Side-chain substitutions in a minibinder against a Lachnospiraceae protein

The target is an N-terminal domain-containing protein from Lachnospiraceae.

Target sequence: MTNTQIIISEAIANGIYTKEEVDAILESGRMIPVHTFQTWKSAGYIVRKGEHAKITTRLWKFTNKKAGEADGDADGEANNHYYLAKAFLFTADQVEKIATA

Starting minibinder sequence: SREELERRKEELLEIIREGMRILKENPGNPEARRRAMAKIRKAKNGLQELIKKHGVFGYSEEDVSLLIRAIYLVEDYDQEEALKQ

Every structure and outcome described here is a computed view of the interface, not a laboratory measurement.

1. Consider Tyr72Asp, in helix 3 of the binder. Relative to the reference (the best design so far, here the starting sequence), predicted affinity is greatly lowered. Tyr72 lies against target Ile7, Met31, His35 and Thr39 and forms a hydrogen bond to His35. Aspartate loses that bond and only grazes the surface, and new contacts made by binder Ser65, Ile68 and Arg69 do not compensate. A short, charged side chain is probably a poor replacement for an aromatic ring on this partly nonpolar patch. Tyr72 is retained.

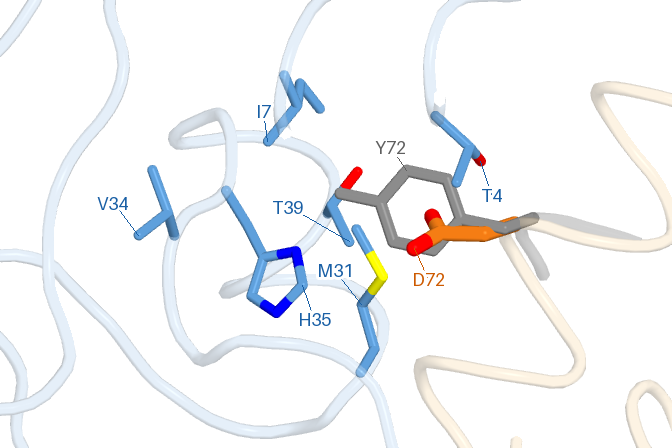
Tyr72Asp, with the old side chain in gray, the new one in orange and target residues, including Ile7, Met31, His35 and Thr39, in blue. Dashes in these pictures mark polar contacts in a single prediction; the text counts only contacts that most of the models share.

2. The Glu75Met design is set against the reference, and its predicted binding is essentially indistinguishable. Glu75, in helix 3, both touches target Asn3 and hydrogen-bonds to it. Methionine keeps the contact but gives up the bond. The bond may be worth little on balance, as is common when both polar partners can interact with water instead. The reference is unchanged.

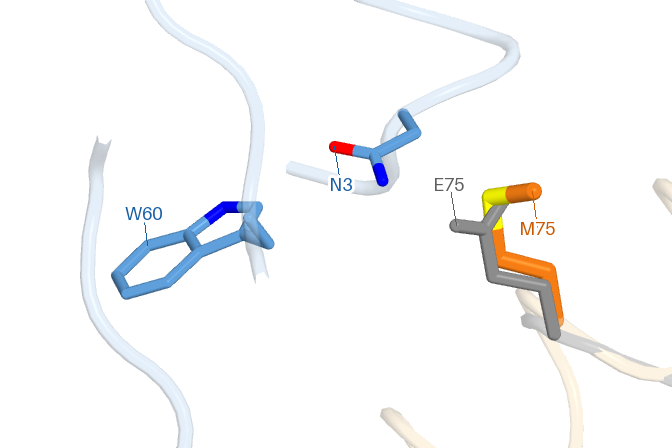
Glu75Met, shown with target Asn3 and Trp60.

3. The predicted affinity conferred by Phe57Lys roughly equals that of the reference. Phe57 sits in the binder loop between helices 2 and 3, where it only brushes target Thr100. Lysine finds no lasting partner, and the backbone hydrogen bond between binder His54 and target Thr100 also disappears. Tolerance of so large a chemical change suggests that this side chain contributes little to the interface. The substitution is not carried forward.

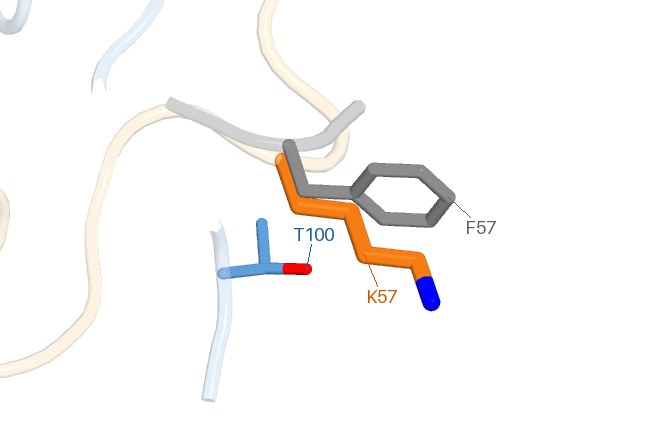
Phe57Lys, shown with target Thr100.

4. After Ser65Glu, the binder is predicted to hold the target more loosely than the reference does. Ser65, in helix 3, rests against target Arg30. Glutamate might be expected to pair with that arginine, but it keeps the contact without forming a salt bridge. Binder Glu62 already pairs with Arg30, so a second carboxylate nearby may bring repulsion and a cost in lost hydration. A new hydrogen bond from binder Gln79 to the backbone of target Met1 does not rescue the design, and serine stays.

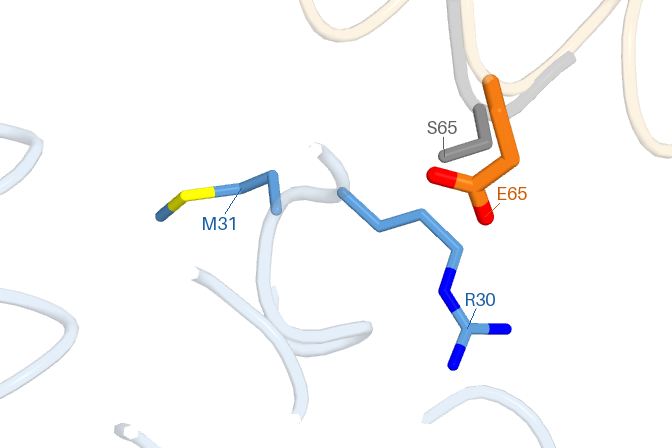
Ser65Glu, shown with target Arg30 and Met31.

5. Introducing Arg69His into helix 3 sharply decreases predicted affinity. Arg69 makes only glancing contact with target Gly29, Arg30 and Met31, whereas histidine gains a hydrogen bond to the backbone of Gly29. The contacts therefore do not explain the loss. Arginine's positive charge or flexible reach may matter beside this target loop, and it is kept.

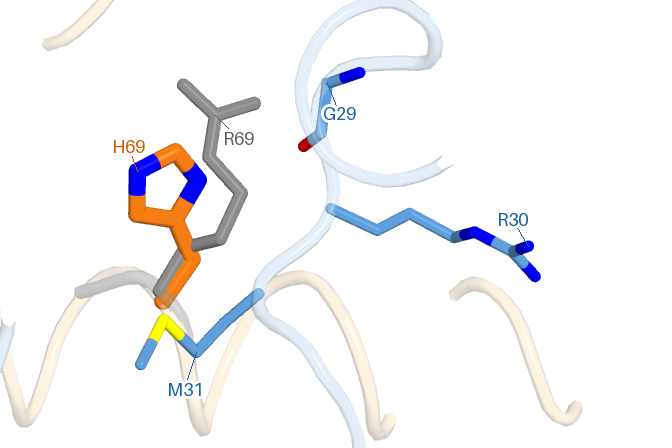
Arg69His, shown with target Gly29, Arg30 and Met31.

6. Consider Arg69Gln + Asp76Thr + Glu80Ser, all in helix 3. Computed affinity falls far below that of the reference. Gln69 hydrogen-bonds to the backbone of target Gly29 and lies against Met31. Thr76 lacks the aspartate's hydrogen bond to target Thr4 and keeps only a trace of its contact with Thr2, while Ser80 loses the glutamate's faint contact with Thr2. Binder Tyr72 also loses its packing against target Thr39. The damage cannot be assigned to any one substitution, and none is adopted.

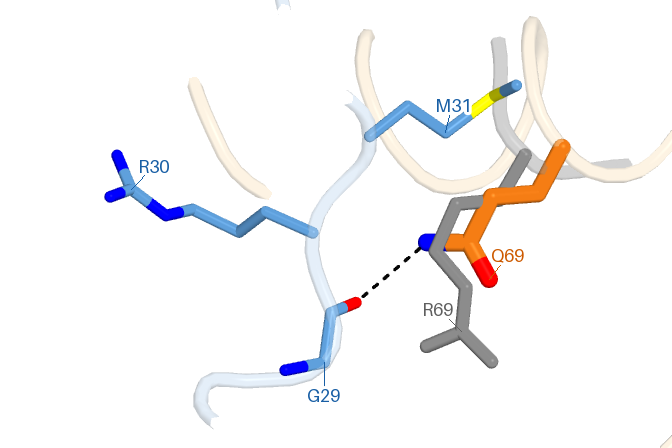
Arg69Gln, shown with target Gly29, Arg30 and Met31.

7. Set against the reference, the Gln79Met design shows about the same predicted binding. Gln79, late in helix 3, lies against the aromatic target residues Trp60 and Tyr82. Methionine preserves these contacts and also reaches target Thr2. Elsewhere, binder Val56, Ile68 and Asp76 gain contacts, while His54 loses its backbone hydrogen bond. The aromatic surface appears to accept either a polar or a nonpolar chain of this length. Glutamine remains in the reference.

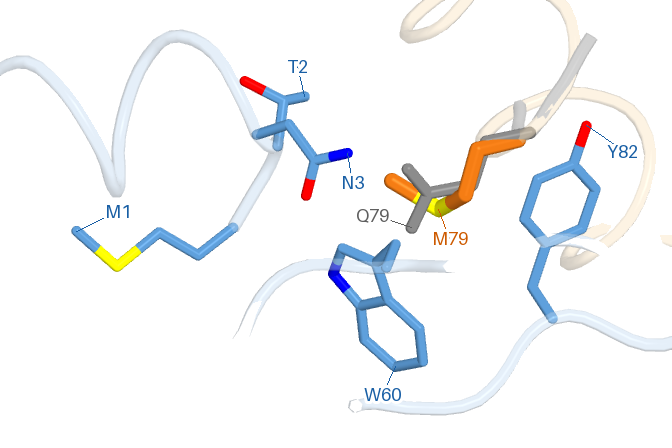
Gln79Met, shown with target residues including Thr2, Trp60 and Tyr82.

8. The predicted affinity conferred by Val56Thr + Tyr72Trp + Asp76Pro trails that of the reference by a wide margin. In the reference, binder loop residue Val56 touches target Gly44 and Lys97, Tyr72 covers the patch around target His35, and Asp76 engages target Thr2 and Thr4. The altered binder cannot be placed reliably on the target, so its contacts are unknown. Proline may disrupt helix 3, and tryptophan may be too bulky for the tyrosine site, but neither idea is tested alone. All three substitutions are dropped.

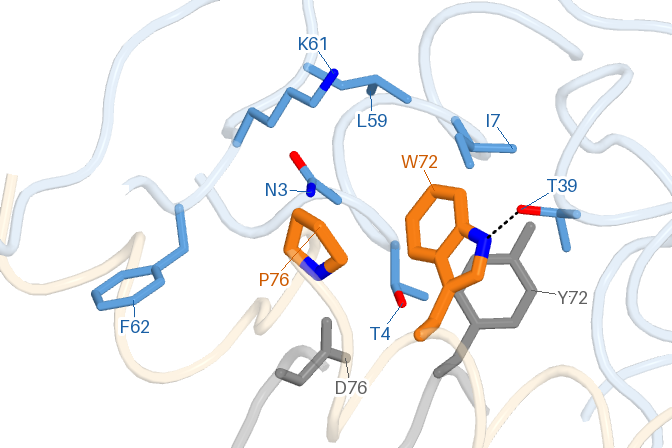
Tyr72Trp and Asp76Pro, shown with target residues including Asn3, Thr4, Ile7 and Thr39.

9. After Glu62Ser + Asp76Asn + Glu80Arg, the modelled binder holds the target much more loosely than the reference does. Ser62 loses the salt bridge to target Arg30. Asn76 still touches target Thr2 but no longer bonds to Thr4, and Arg80 has no persistent partner. The binder shifts on the target, with its Tyr72 losing contact with target Thr39. Stripping three acidic side chains from helix 3 may remove interactions that position it, although their separate shares are unresolved. The reference stands.

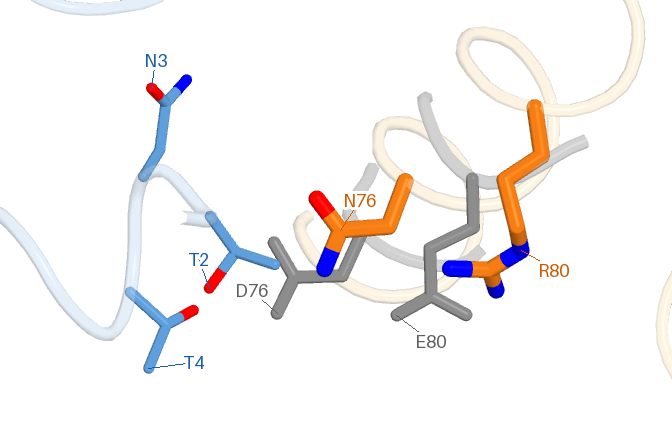
Asp76Asn and Glu80Arg, shown with target Thr2, Asn3 and Thr4.

10. Introducing His54Tyr into helix 2 leaves predicted affinity essentially unchanged. His54 makes a backbone hydrogen bond to target Thr100, whereas tyrosine makes no stable contact with the target. The same bond vanishes without evident penalty in designs 3 and 7, so this link to the target's tail appears dispensable. Histidine is retained.

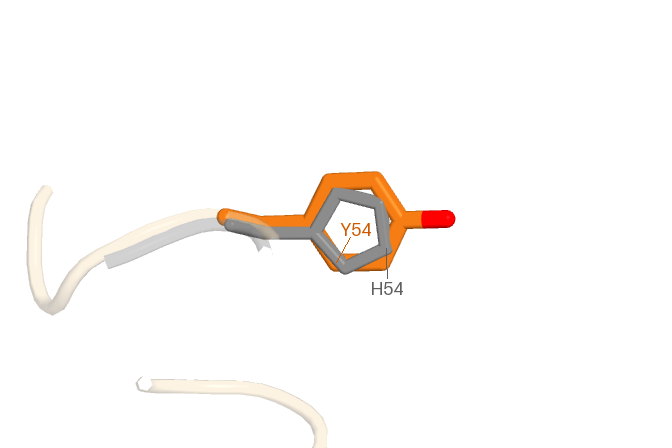
His54Tyr, with no target residue close enough to be drawn.

11. Consider Arg69Trp. Relative to the reference, predicted affinity is lowered. Where arginine only skims the target, tryptophan lies against target Leu26, Arg30 and Met31 and hydrogen-bonds to the backbone of Gly29. This extra packing may be why the penalty is smaller than with histidine, but the contacts do not explain why there is a penalty at all. Histidine, glutamine and tryptophan all make the Gly29 bond, and all lack arginine's full positive charge, which may be the more valuable feature. Arg69 stays.

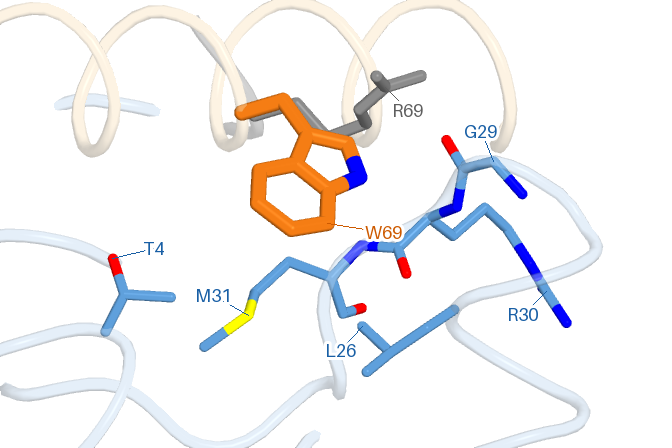
Arg69Trp, shown with target residues including Leu26, Gly29, Arg30 and Met31.

12. The Glu80Tyr design is set against the reference, and its predicted binding is far inferior. Glu80, late in helix 3, scarcely reaches target Thr2, and tyrosine makes no lasting contact. So small a change in contacts does not account for the result, and an effect on charge balance or on the helix itself is only a conjecture. Glu80 is also replaced in designs 6 and 9, where its loss may have contributed to the outcome. Glutamate is kept.

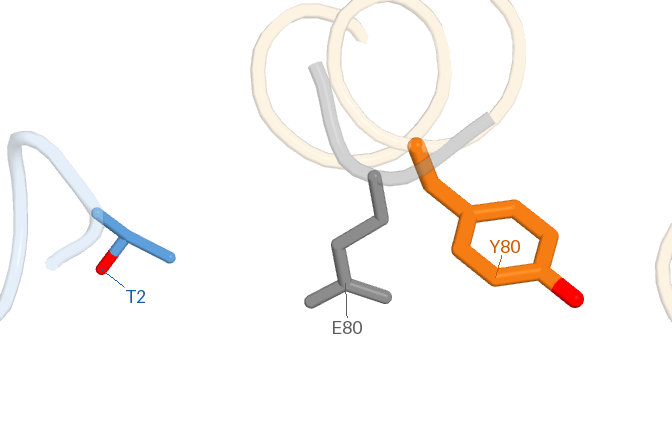
Glu80Tyr, shown with target Thr2.

13. The predicted affinity conferred by Ile68Glu trails that of the reference. Ile68, in helix 3, sits against target His35 and Ala43. Glutamate keeps the His35 contact and adds a hydrogen bond to it, but loses Ala43. Binder Gln48 also gains a hydrogen bond to target Ser42. The new bonds probably fail to repay the cost of moving a carboxylate out of water and into a partly nonpolar site. The substitution is not adopted.

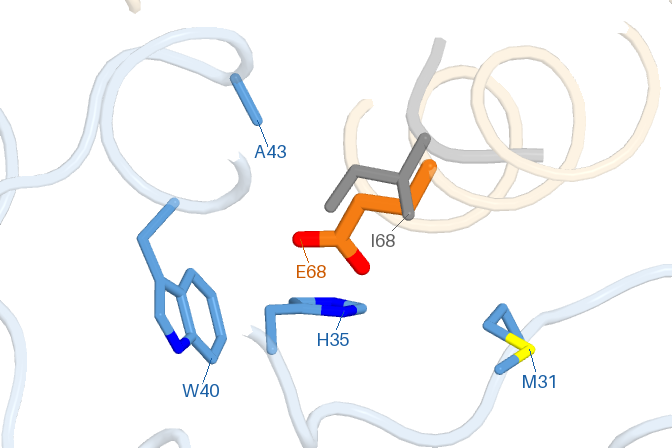
Ile68Glu, shown with target Met31, His35, Trp40 and Ala43.

14. After Ile68Phe, the binder is predicted to hold the target more tightly than the reference does. Phenylalanine keeps isoleucine's contacts with target His35 and Ala43 and extends to Thr39 and Trp40. The larger ring appears to fill the site more completely, without the burden of a charge. Elsewhere, binder Gln48 bonds to target Ser42 and binder Val56 meets target Tyr45, while the backbone bond made by binder His54 is lost. This design becomes the reference.

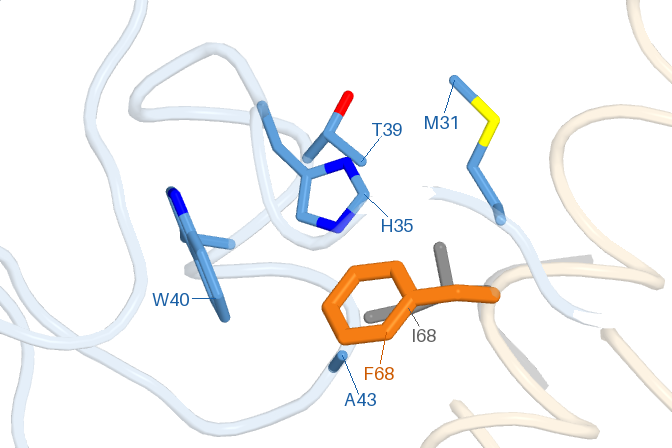
Ile68Phe, shown with target Met31, His35, Thr39, Trp40 and Ala43.

15. Introducing Val56Asn into the binder, which now carries Phe68, leaves predicted affinity about the same. From the binder loop, valine touches target Gly44, Tyr45 and Lys97. Asparagine gives up Tyr45 but adds a hydrogen bond to the backbone of target Ala43, and its own backbone bonds to Lys97. Binder Phe57 also settles against target Ile98 and Ala99. The gains may simply balance the lost packing and the cost of dehydrating an amide. The reference keeps valine.

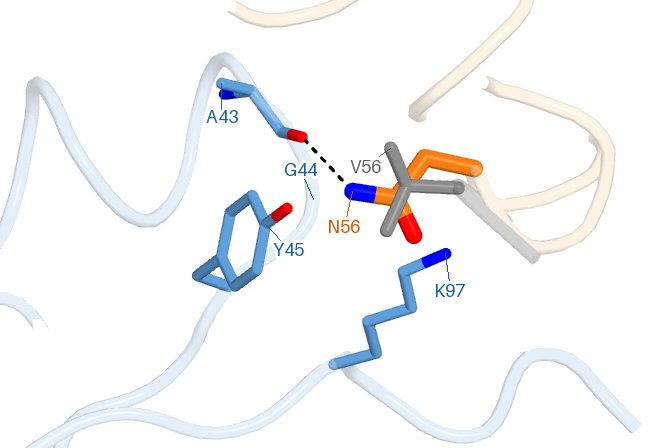
Val56Asn, shown with target Ala43, Gly44, Tyr45 and Lys97.

16. Consider Lys24Arg + Val56Asn + Leu66Ile. Relative to the reference, predicted affinity is raised. Binder position 24, in helix 1, has no persistent target contact with either side chain. Asn56 bonds to the backbones of target Ala43 and Gly44, and through its own backbone to Lys97. Ile66, in helix 3, lightly brushes target Gly29 and Arg30, where leucine has no lasting contact. Binder Met20 and Glu62 gain packing against target Gly29 and Arg30, respectively, and binder Tyr59 gains a backbone hydrogen bond to target Lys97, while binder Tyr72 and Glu75 lose some packing. Because Val56Asn alone is neutral, the gain seems to need at least one of its companions, perhaps through a subtle change in how the helices sit. All three are carried into the new reference.

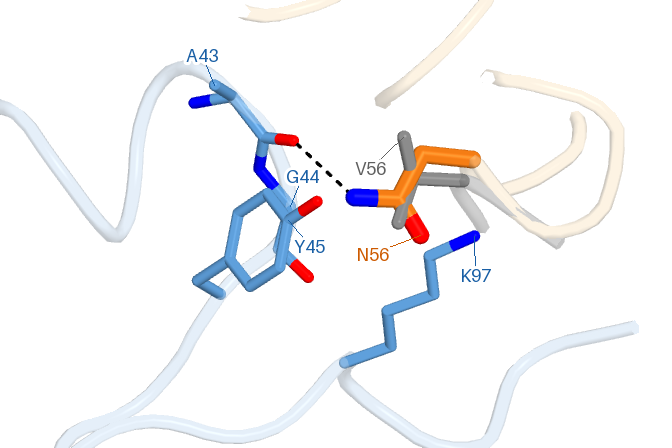
Val56Asn within the triple substitution, shown with target Ala43, Gly44, Tyr45 and Lys97.

17. The Phe68Asp + Asp78Glu + Gln79Glu design is set against the new reference, and its predicted binding is far inferior. In the reference, Phe68 contacts target Met31, His35, Thr39, Trp40 and Ala43. Further along helix 3, Asp78 grazes target Tyr82, and Gln79 lies against target Trp60 and Tyr82. No dependable arrangement of the altered complex emerges. Exchanging the phenyl ring for a carboxylate is a plausible cause, in keeping with Ile68Glu, but the other substitutions may share the responsibility. None is kept.

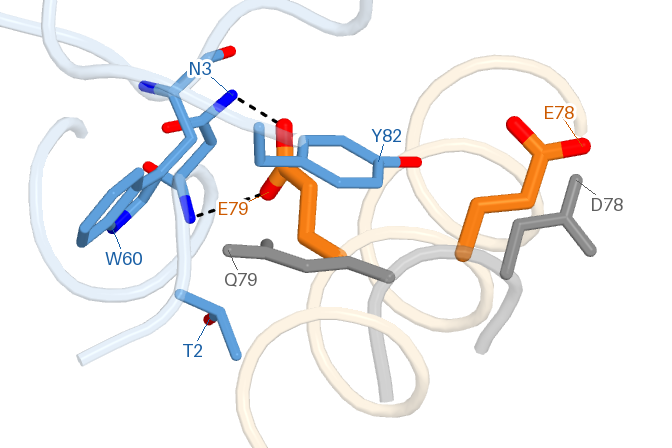
Gln79Glu and Asp78Glu, shown with target Thr2, Asn3, Trp60 and Tyr82.

The best design overall is design 16, which differs from the starting binder by Lys24Arg + Val56Asn + Leu66Ile + Ile68Phe. It is predicted to bind far better than the start, and its interface is modelled with confidence.

Final sequence: SREELERRKEELLEIIREGMRILRENPGNPEARRRAMAKIRKAKNGLQELIKKHGNFGYSEEDVSILFRAIYLVEDYDQEEALKQ

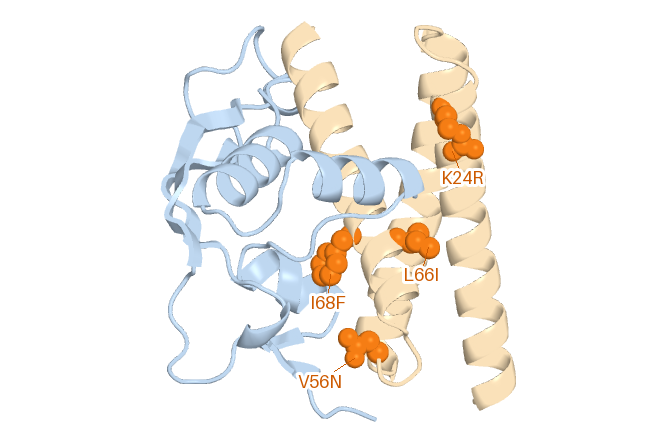
The whole final complex, with the target in pale blue, the binder in pale orange and the side chains that differ from the start as orange spheres.

The predictions favor a binder whose helix 3 presents two aromatic side chains to the surface around target His35. Phenylalanine at position 68 reaches target Thr39 and Trp40 and is the only single substitution to improve predicted binding. Tyrosine at position 72 covers target Ile7 and Met31 while bonding to His35.

Around this core, they favor a small serine at binder position 65 and arginine at 69, which in the final model lies along target Leu26, Gly29, Arg30 and Met31 and bonds to the backbone there. Glutamate is preferred at 80, for reasons the contacts leave open. Binder Glu62, paired with target Arg30, and binder Asp76, bonded to target Thr4, also seem worth keeping, though neither is tested alone. In the binder loop, Asn56 offers hydrogen bonds to the target backbone, but a benefit appears only in the design that also has Arg24 and Ile66. Binder positions 54, 57, 75 and 79 each tolerate the single replacement tried.

The changes to avoid, by these predictions, are acidic side chains at binder positions 65, 68 and 72, the replacement of Arg69 or Glu80, and probably proline within helix 3. An added hydrogen bond or a broader contact is not enough in itself: the modelled target favors close aromatic packing at the center, with the surrounding charged residues left in place.